# Side-chain swaps in a minibinder against a bacterial DUF695 domain-containing protein

The target is a bacterial DUF695 domain-containing protein, possibly a single domain of it.

Target sequence: ILKSSEISRLDKITRSHTDADEFVSLEGETNEGLPLLATLNRTLLTWDQKASHPWMMLIEISYDGQYSNGMPASTDYELLNLIEDALLQELKDVDGYLNIGRETGNHLRTIYFACKKFRKPSKVIDQVIEKYKGNFEIEVSLFKDKFWRALSKFTG

Starting binder sequence: SPYYYNLFGMPPEKRLEALEAAAALLRASGRASSSRPVYLFLEEDEDGTPTASYEDDDEDEDEDDGEYDTPLAELEEMIDFARERLQ

The two are predicted to dock like this:
């Protein structure tokens, strides 16, 4: 079980080639002491136009973390990053698809998008699920979340 | 959690059935042309039959910054998309 209220900031990574984006890294633990790592766009988390992108997509990718303290092994880590890269290639911020960030730990990576429209994210994620079904169990939630309440654990 | 945010967790035919039930509910409520936001729940009962319910979203301001003017119009677009995916 992931509890964002227990995430503590140990490292800060701000990565953006524009002044508008500010990516940060958060570290935390589960109640059992397993590490949790998140990379999030702080600029978007504090953005005042969230309602213009009301379709929240959560992509939950289960990996085998049993030999890495709940974290992915290096080969799975590379595949997880390829999945995110594929999503970013198809879902561009200028087209209305905002990558808020990701969370990794306890055998699970969750990728968050806030979308203006639901059609394209649905089609893109179907393709990703099909391509990677031999590697990971992927569960997707796509729902209306006008105020991005699904991300409240990162802003409190 | 409402089922409509978990649309990928339902078979396509059940997803369409749930969405159509939600649209019927909004029409019957007298809110067919209303732009007032609602919080829509799509659920399955114990037999796996899709059901729908809604609550007024009193926490929202009245600004509709999304793609569609009314909850029913948005739901109708979701229905159209679900039908396309069944073909």
């Amino acid at each position: 079980i992931l509890k964002s209220s227990e995430i503590s900031r140990l490292d800060k990574i701000t990565r953006s080639h524009t002044d508008a984006d500010e990516f940060v890294s958060l570290e935390g633990e589960t109640n059992e002491g397993l590490p949790l790592l998140a990379t999030l766009n702080r600029t978007l988390l504090t953005w005042d136009q969230k309602a213009s992108h009301p379709w929240m997509m959560l992509i939950e990718i289960s990996y085998d973390g049993q030999y890495s303290n709940g974290m992915p092994a290096s080969t799975d880590y590379e595949l997880l990053n390829l999945i995110e890269d594929a999503l970013l290639q198809e879902l561009k911020d200028v087209d209305g698809y905002l990558n808020i960030g990701r969370e990794t730990g306890n055998h699970l990576r969750t990728i968050y998008f806030a979308c203006k429209k639901f059609r394209k994210p649905s089609k893109v994620i179907d393709q990703v699920i099909e391509k990677y079904k031999g590697n990971f169990e992927i569960e997707v939630s796509l729902f209306k979340d006008k105020f991005w309440r699904a991300l409240s654990k990162f802003t409190g | 959690s409402p089922y409509y945010y978990n649309l990928f967790g339902m078979p396509p035919e059940k997803r369409l059935e749930a969405l159509e039930a939600a649209a019927a509910l909004l029409r019957a409520s007298g809110r067919a042309s209303s732009s007032r936001p609602v919080y829509l729940f799509l659920e399955e009962d114990e037999d796996g039959t899709p059901t729908a319910s809604y609550e007024d979203d009193d926490e929202d301001e009245d600004e509709d910054d999304g793609e569609y003017d009314t909850p029913l119009a948005e739901l109708e677009e979701m229905i159209d998309f679900a039908r396309e995916r069944l073909q």

All structures and binding effects described here are inferred by computation, not observed in experiments.

## Trial 1: D56→E

The binder swap D56→E is predicted to be neutral, so the starting design remains the reference, the best design so far. Glutamate keeps the charge and adds a methylene group, but neither side chain makes steady contact with the target from this loop.

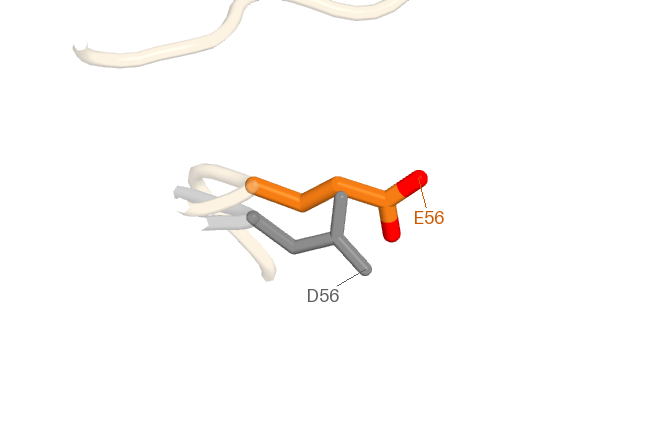
D56→E, with no target residue near enough to draw; close-ups show the old side chain in gray, the new in orange and target residues in blue. Each close-up shows one of several predicted models, with close polar atoms joined by dashes; a bond that most other predictions lack is treated as absent in the text.

## Trial 2: G66→V

G66→V gives a poorer predicted binder and is dropped. The loop glycine has no lasting target contact, while valine only grazes target A51, and the pose shifts. A β-branched residue may restrict backbone conformations that glycine allows, with little packing in return.

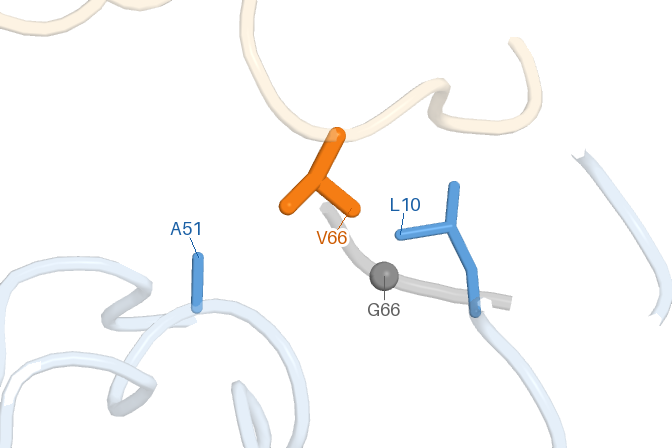
G66→V with target L10 and A51, the old binder superimposed on the new pose.

## Trial 3: E84→L

E84→L scores far below the reference and is discarded. In the binder's second helix, E84 forms a salt bridge with target R119. With leucine, the binder can no longer be placed reliably on the target. Leucine suits a helix but cannot pair with arginine, which suggests that the charge pair helps fix the pose.

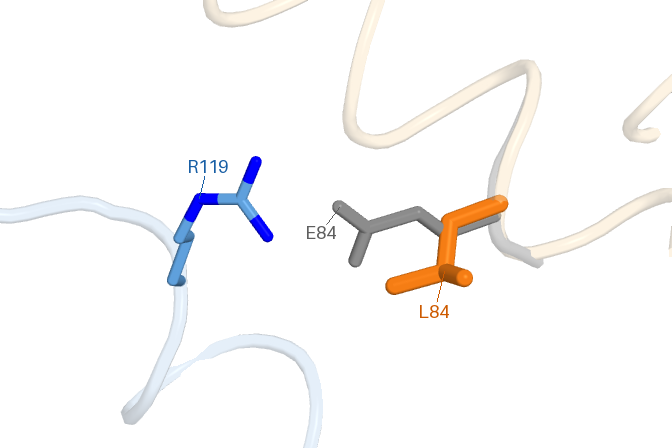
E84→L with target R119, the variant superimposed on the earlier design's pose.

## Trial 4: E74→D

E74→D is predicted to be beneficial and becomes the reference. Both acids, in the second helix, pack against target K144 and form a salt bridge with it, but aspartate also packs against target W55.

The pose shifts: binder F8 and R15 reach target D126, the latter through a salt bridge, and binder Y68 meets target A51, while binder Y4 leaves K144. The shorter side chain may let the helix settle more favorably while keeping its charge partner.

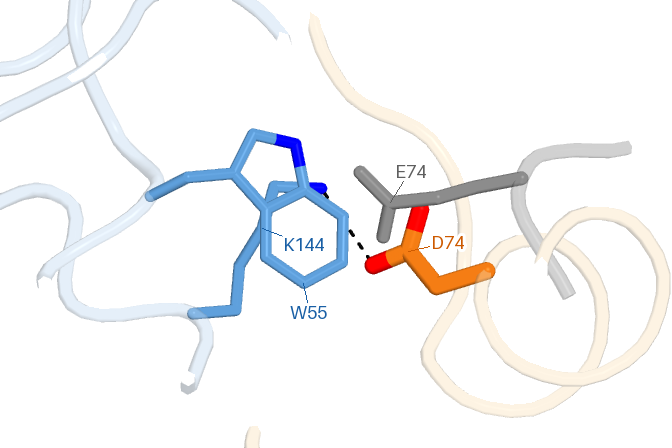
E74→D with target W55 and K144.

## Trial 5: Y4→W/E61→M

Y4→W/E61→M scores level with the reference, and neither swap is kept. In the first strand, tryptophan packs against target F143 as tyrosine does. In the loop, methionine loses the contact of E61 with target F147. Meanwhile binder D60 packs against target F147 and R149, and binder Y39 gains a hydrogen bond to R149. Gains and losses may cancel, but the swaps cannot be judged separately.

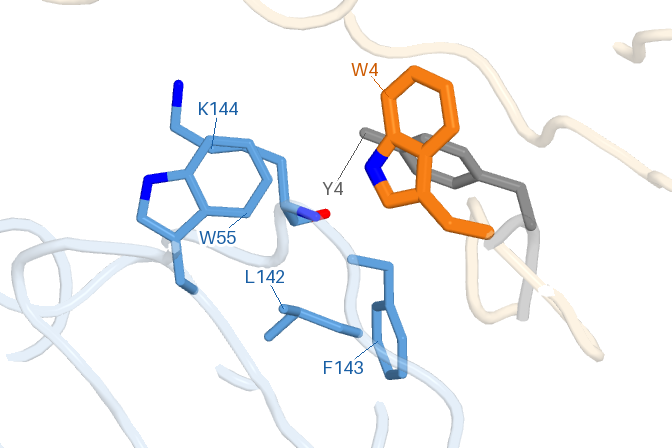
Y4→W with target W55, L142, F143 and K144.

## Trial 6: D69→Y

The predicted effect of D69→Y is negative, and the reference stands. Near the start of the second helix, aspartate only brushes target K144, whereas tyrosine packs against both K144 and K146. However, the contacts of binder F8 with target D126 and binder Y68 with target A51 disappear. An acid may suit these lysines better, or the ring may disturb the fit elsewhere.

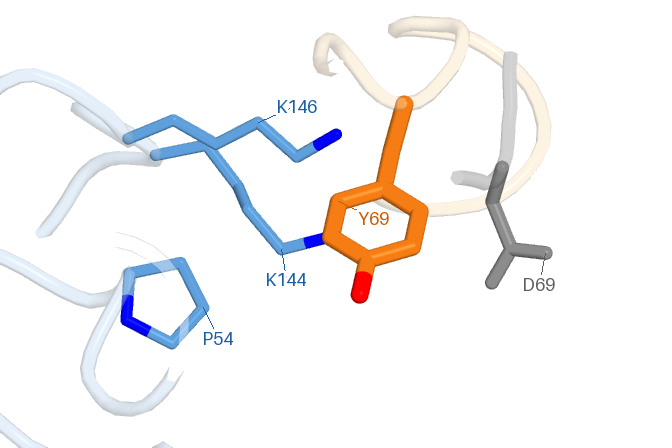
D69→Y with target P54, K144 and K146, the old binder overlaid on the new pose.

## Trial 7: E59→Y

E59→Y is predicted to be neutral and is not adopted. Glutamate and tyrosine both pack against target R149 from this loop. The starting design's salt bridge between E59 and R149 is already absent in the reference, which may explain why the charge is dispensable.

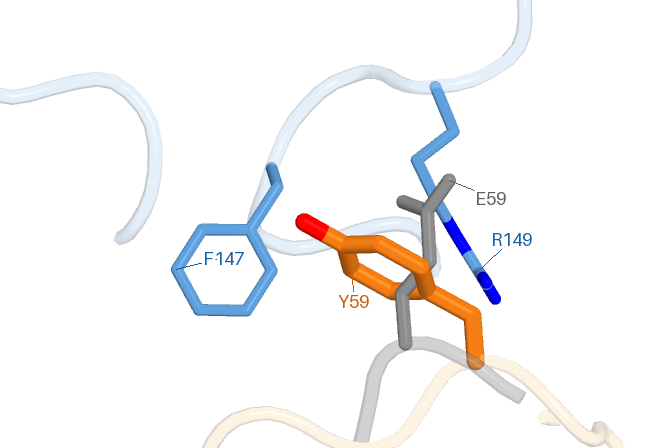
E59→Y with target F147 and R149.

## Trial 8: N6→D

N6→D scores about the same as the reference, which is retained. The asparagine, in the loop after the first strand, has no steady target contact. Aspartate brings a like charge close to target E139, and binder R85 stops packing against target K123. Any repulsion appears tolerable in this pose.

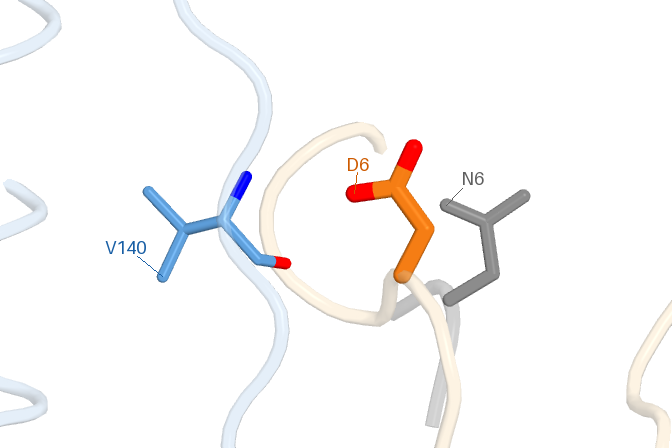
N6→D with target V140, the old binder superimposed on the new pose.

## Trial 9: Y3→I

Y3→I yields a better predicted binder and is carried forward as the reference. In the first strand, tyrosine makes only glancing contact with target S141 and F143. With isoleucine, the backbone forms a hydrogen bond with that of target K144. Binder N6 now packs against and hydrogen-bonds to S141, although the contacts of binder F8 with target D126 and binder Y68 with target A51 are lost.

Isoleucine favors an extended backbone, so it plausibly helps the binder's strand pair with the target's.

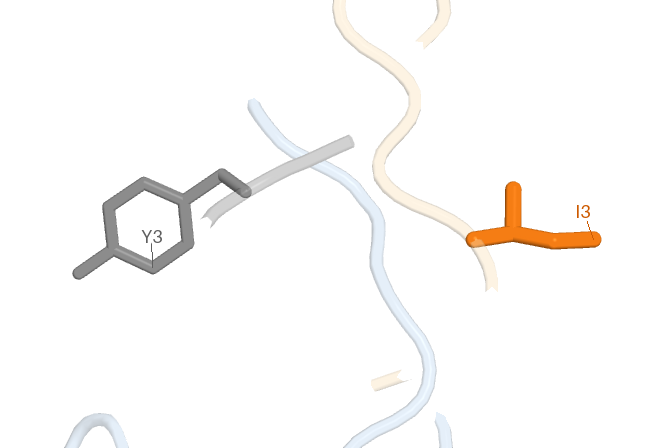
Y3→I, the old binder overlaid on the new pose, with no target residue close enough to draw.

## Trial 10: N6→K

N6→K is predicted to be strongly deleterious and is rejected. Lysine trades the asparagine's hydrogen bond and packing at target S141 for a salt bridge with target E139. Binder P2 gains packing against target F143, and binder M78 against target W55.

These contacts do not readily explain so large a drop. Since aspartate is tolerated in the earlier reference, compact size may matter more here than complementary charge.

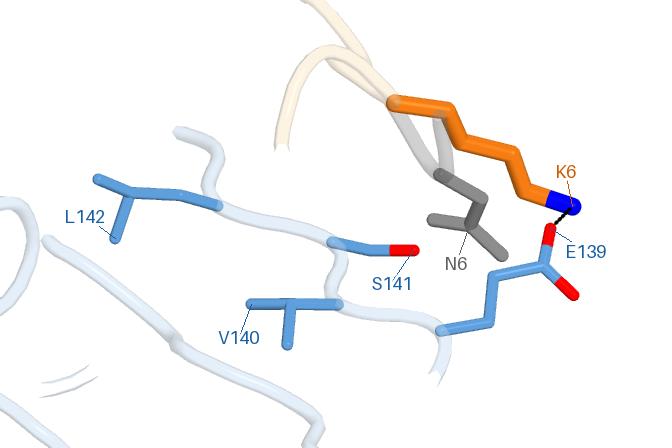
N6→K with target E139, V140, S141 and L142.

## Trial 11: L7→G

L7→G produces a much poorer predicted binder and is set aside. Neither loop residue contacts the target consistently, yet neighboring binder N6 loses its hydrogen bond and packing with target S141. Glycine probably loosens the loop that presents N6 and F8, or removes support within the binder.

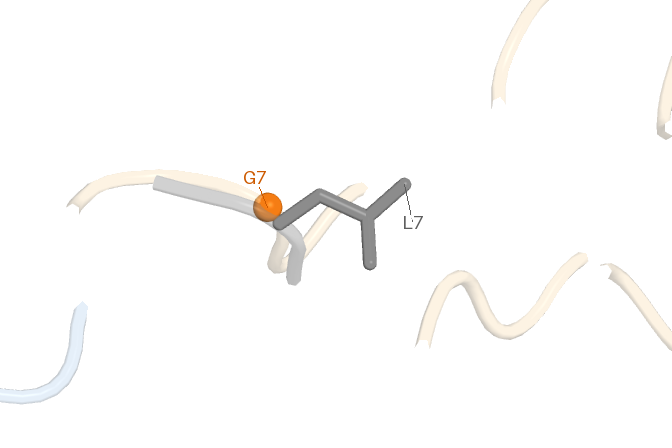
L7→G, with no target residue within drawing range.

## Trial 12: P2→I

P2→I scores below the reference and is not kept. Just before the first strand, proline packs against target K144, while isoleucine only skims target L142, F143 and K144. Binder I3 gains packing against F143, but binder Y4 loses it, and the backbone hydrogen bonds from binder I3 to K144 and binder Y5 to L142 disappear. Proline's rigid ring may help align the strand for pairing.

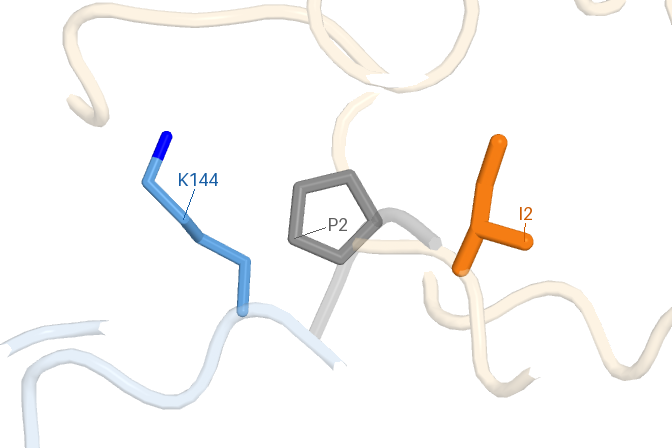
P2→I with target K144.

## Trial 13: V38→I

V38→I has no appreciable predicted effect, leaving the reference unchanged. Neither residue engages the target from the second strand. The backbone hydrogen bond between binder I3 and target K144 is lost, so that bond alone seems not to be decisive.

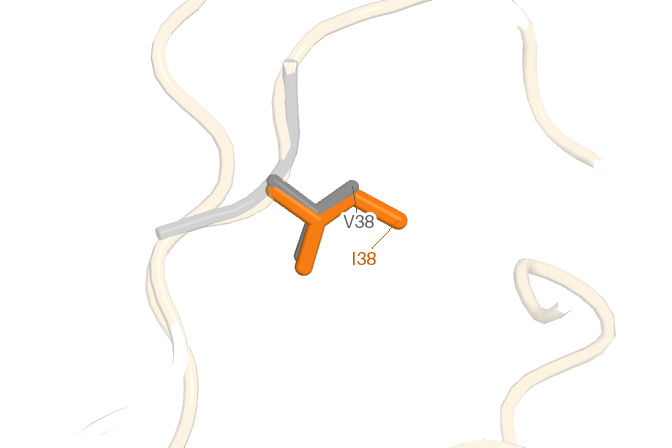
V38→I, with no target residue close enough to show.

## Trial 14: L40→I/P71→I

The predicted effect of L40→I/P71→I is positive, and both swaps enter the reference. Position 40, in the second strand, and position 71, in the second helix, lack steady target contacts before and after. Elsewhere, binder N6 leaves target S141 for a hydrogen bond with target E139, and binder D65 packs against target K146.

The benefit may arise within the fold, since isoleucine suits strands and replacing proline restores a backbone amide hydrogen. Neither swap can be credited alone.

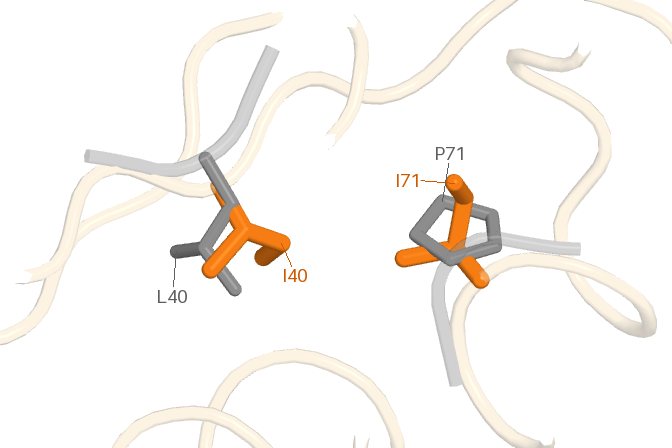
L40→I/P71→I, with no target residue near enough to draw.

## Trial 15: D65→A

D65→A is predicted to be neutral and is not taken forward. Alanine gives up the loop aspartate's packing against target K146. That contact therefore seems unlikely to account for the preceding gain.

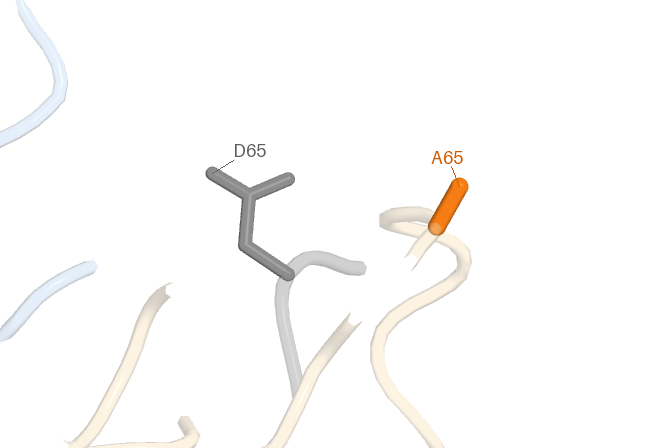
D65→A, the old binder superimposed on the new pose, with no target residue in range.

## Trial 16: F8→L

F8→L scores far below the reference and is discarded. From its loop, phenylalanine packs against target M57, S122, I125, V140 and L142, whereas leucine packs only against target I138. Binder M78 gains target W55, but binder S1, P2 and N6 lose their respective contacts with target F143, K144 and E139. The smaller side chain apparently cannot fill this largely hydrophobic site, unsettling the whole N-terminal segment.

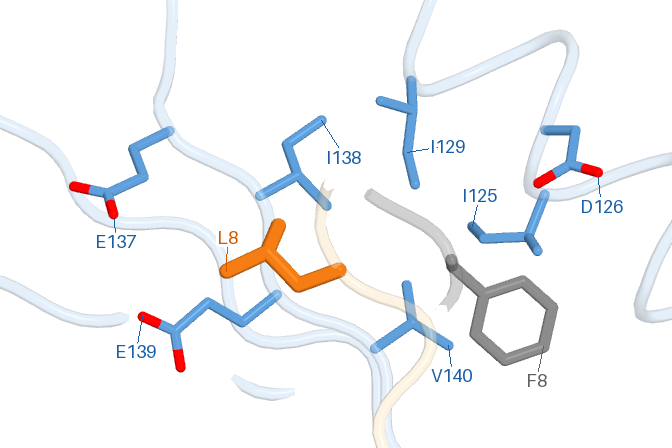
F8→L with target I125, D126, I129, E137, I138, E139 and V140.

## The final design: Y3→I/L40→I/P71→I/E74→D

The best design is the reference from trial 14. It is a far better predicted binder than the start, and its interface is modelled with confidence.

Final binder sequence: SPIYYNLFGMPPEKRLEALEAAAALLRASGRASSSRPVYIFLEEDEDGTPTASYEDDDEDEDEDDGEYDTILADLEEMIDFARERLQ

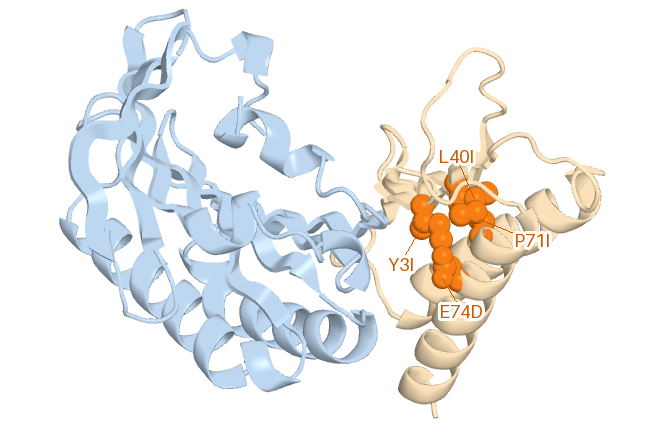
The final complex, with the target in pale blue, the binder in pale orange and side chains that differ from the start as orange spheres.

## What the target wants from a binder

The predictions favor a binder strand paired with target L142 to K144, with proline at binder position 2, isoleucine at 3 and an aromatic residue at 4 against target F143. The following loop does best with a compact polar residue at 6, leucine at 7 and phenylalanine at 8, seated among target M57, I125, V140 and L142.

In the second helix, they favor aspartate at 74, beside target W55 and K144, and glutamate at 84, opposite target R119. Binder E77, M78 and F81 pack against target F118, and binder R15 and R85 pair with target D126, although no trial tests these positions. Isoleucines at 40 and 71 are favored together, while loop positions 56, 59 and 65 tolerate the swaps tried.

The predictions argue most strongly against a smaller aliphatic residue at 8, glycine at 7, lysine at 6 and a hydrophobic replacement for the acid at 84. They also disfavor isoleucine at 2, valine at 66 and tyrosine at 69.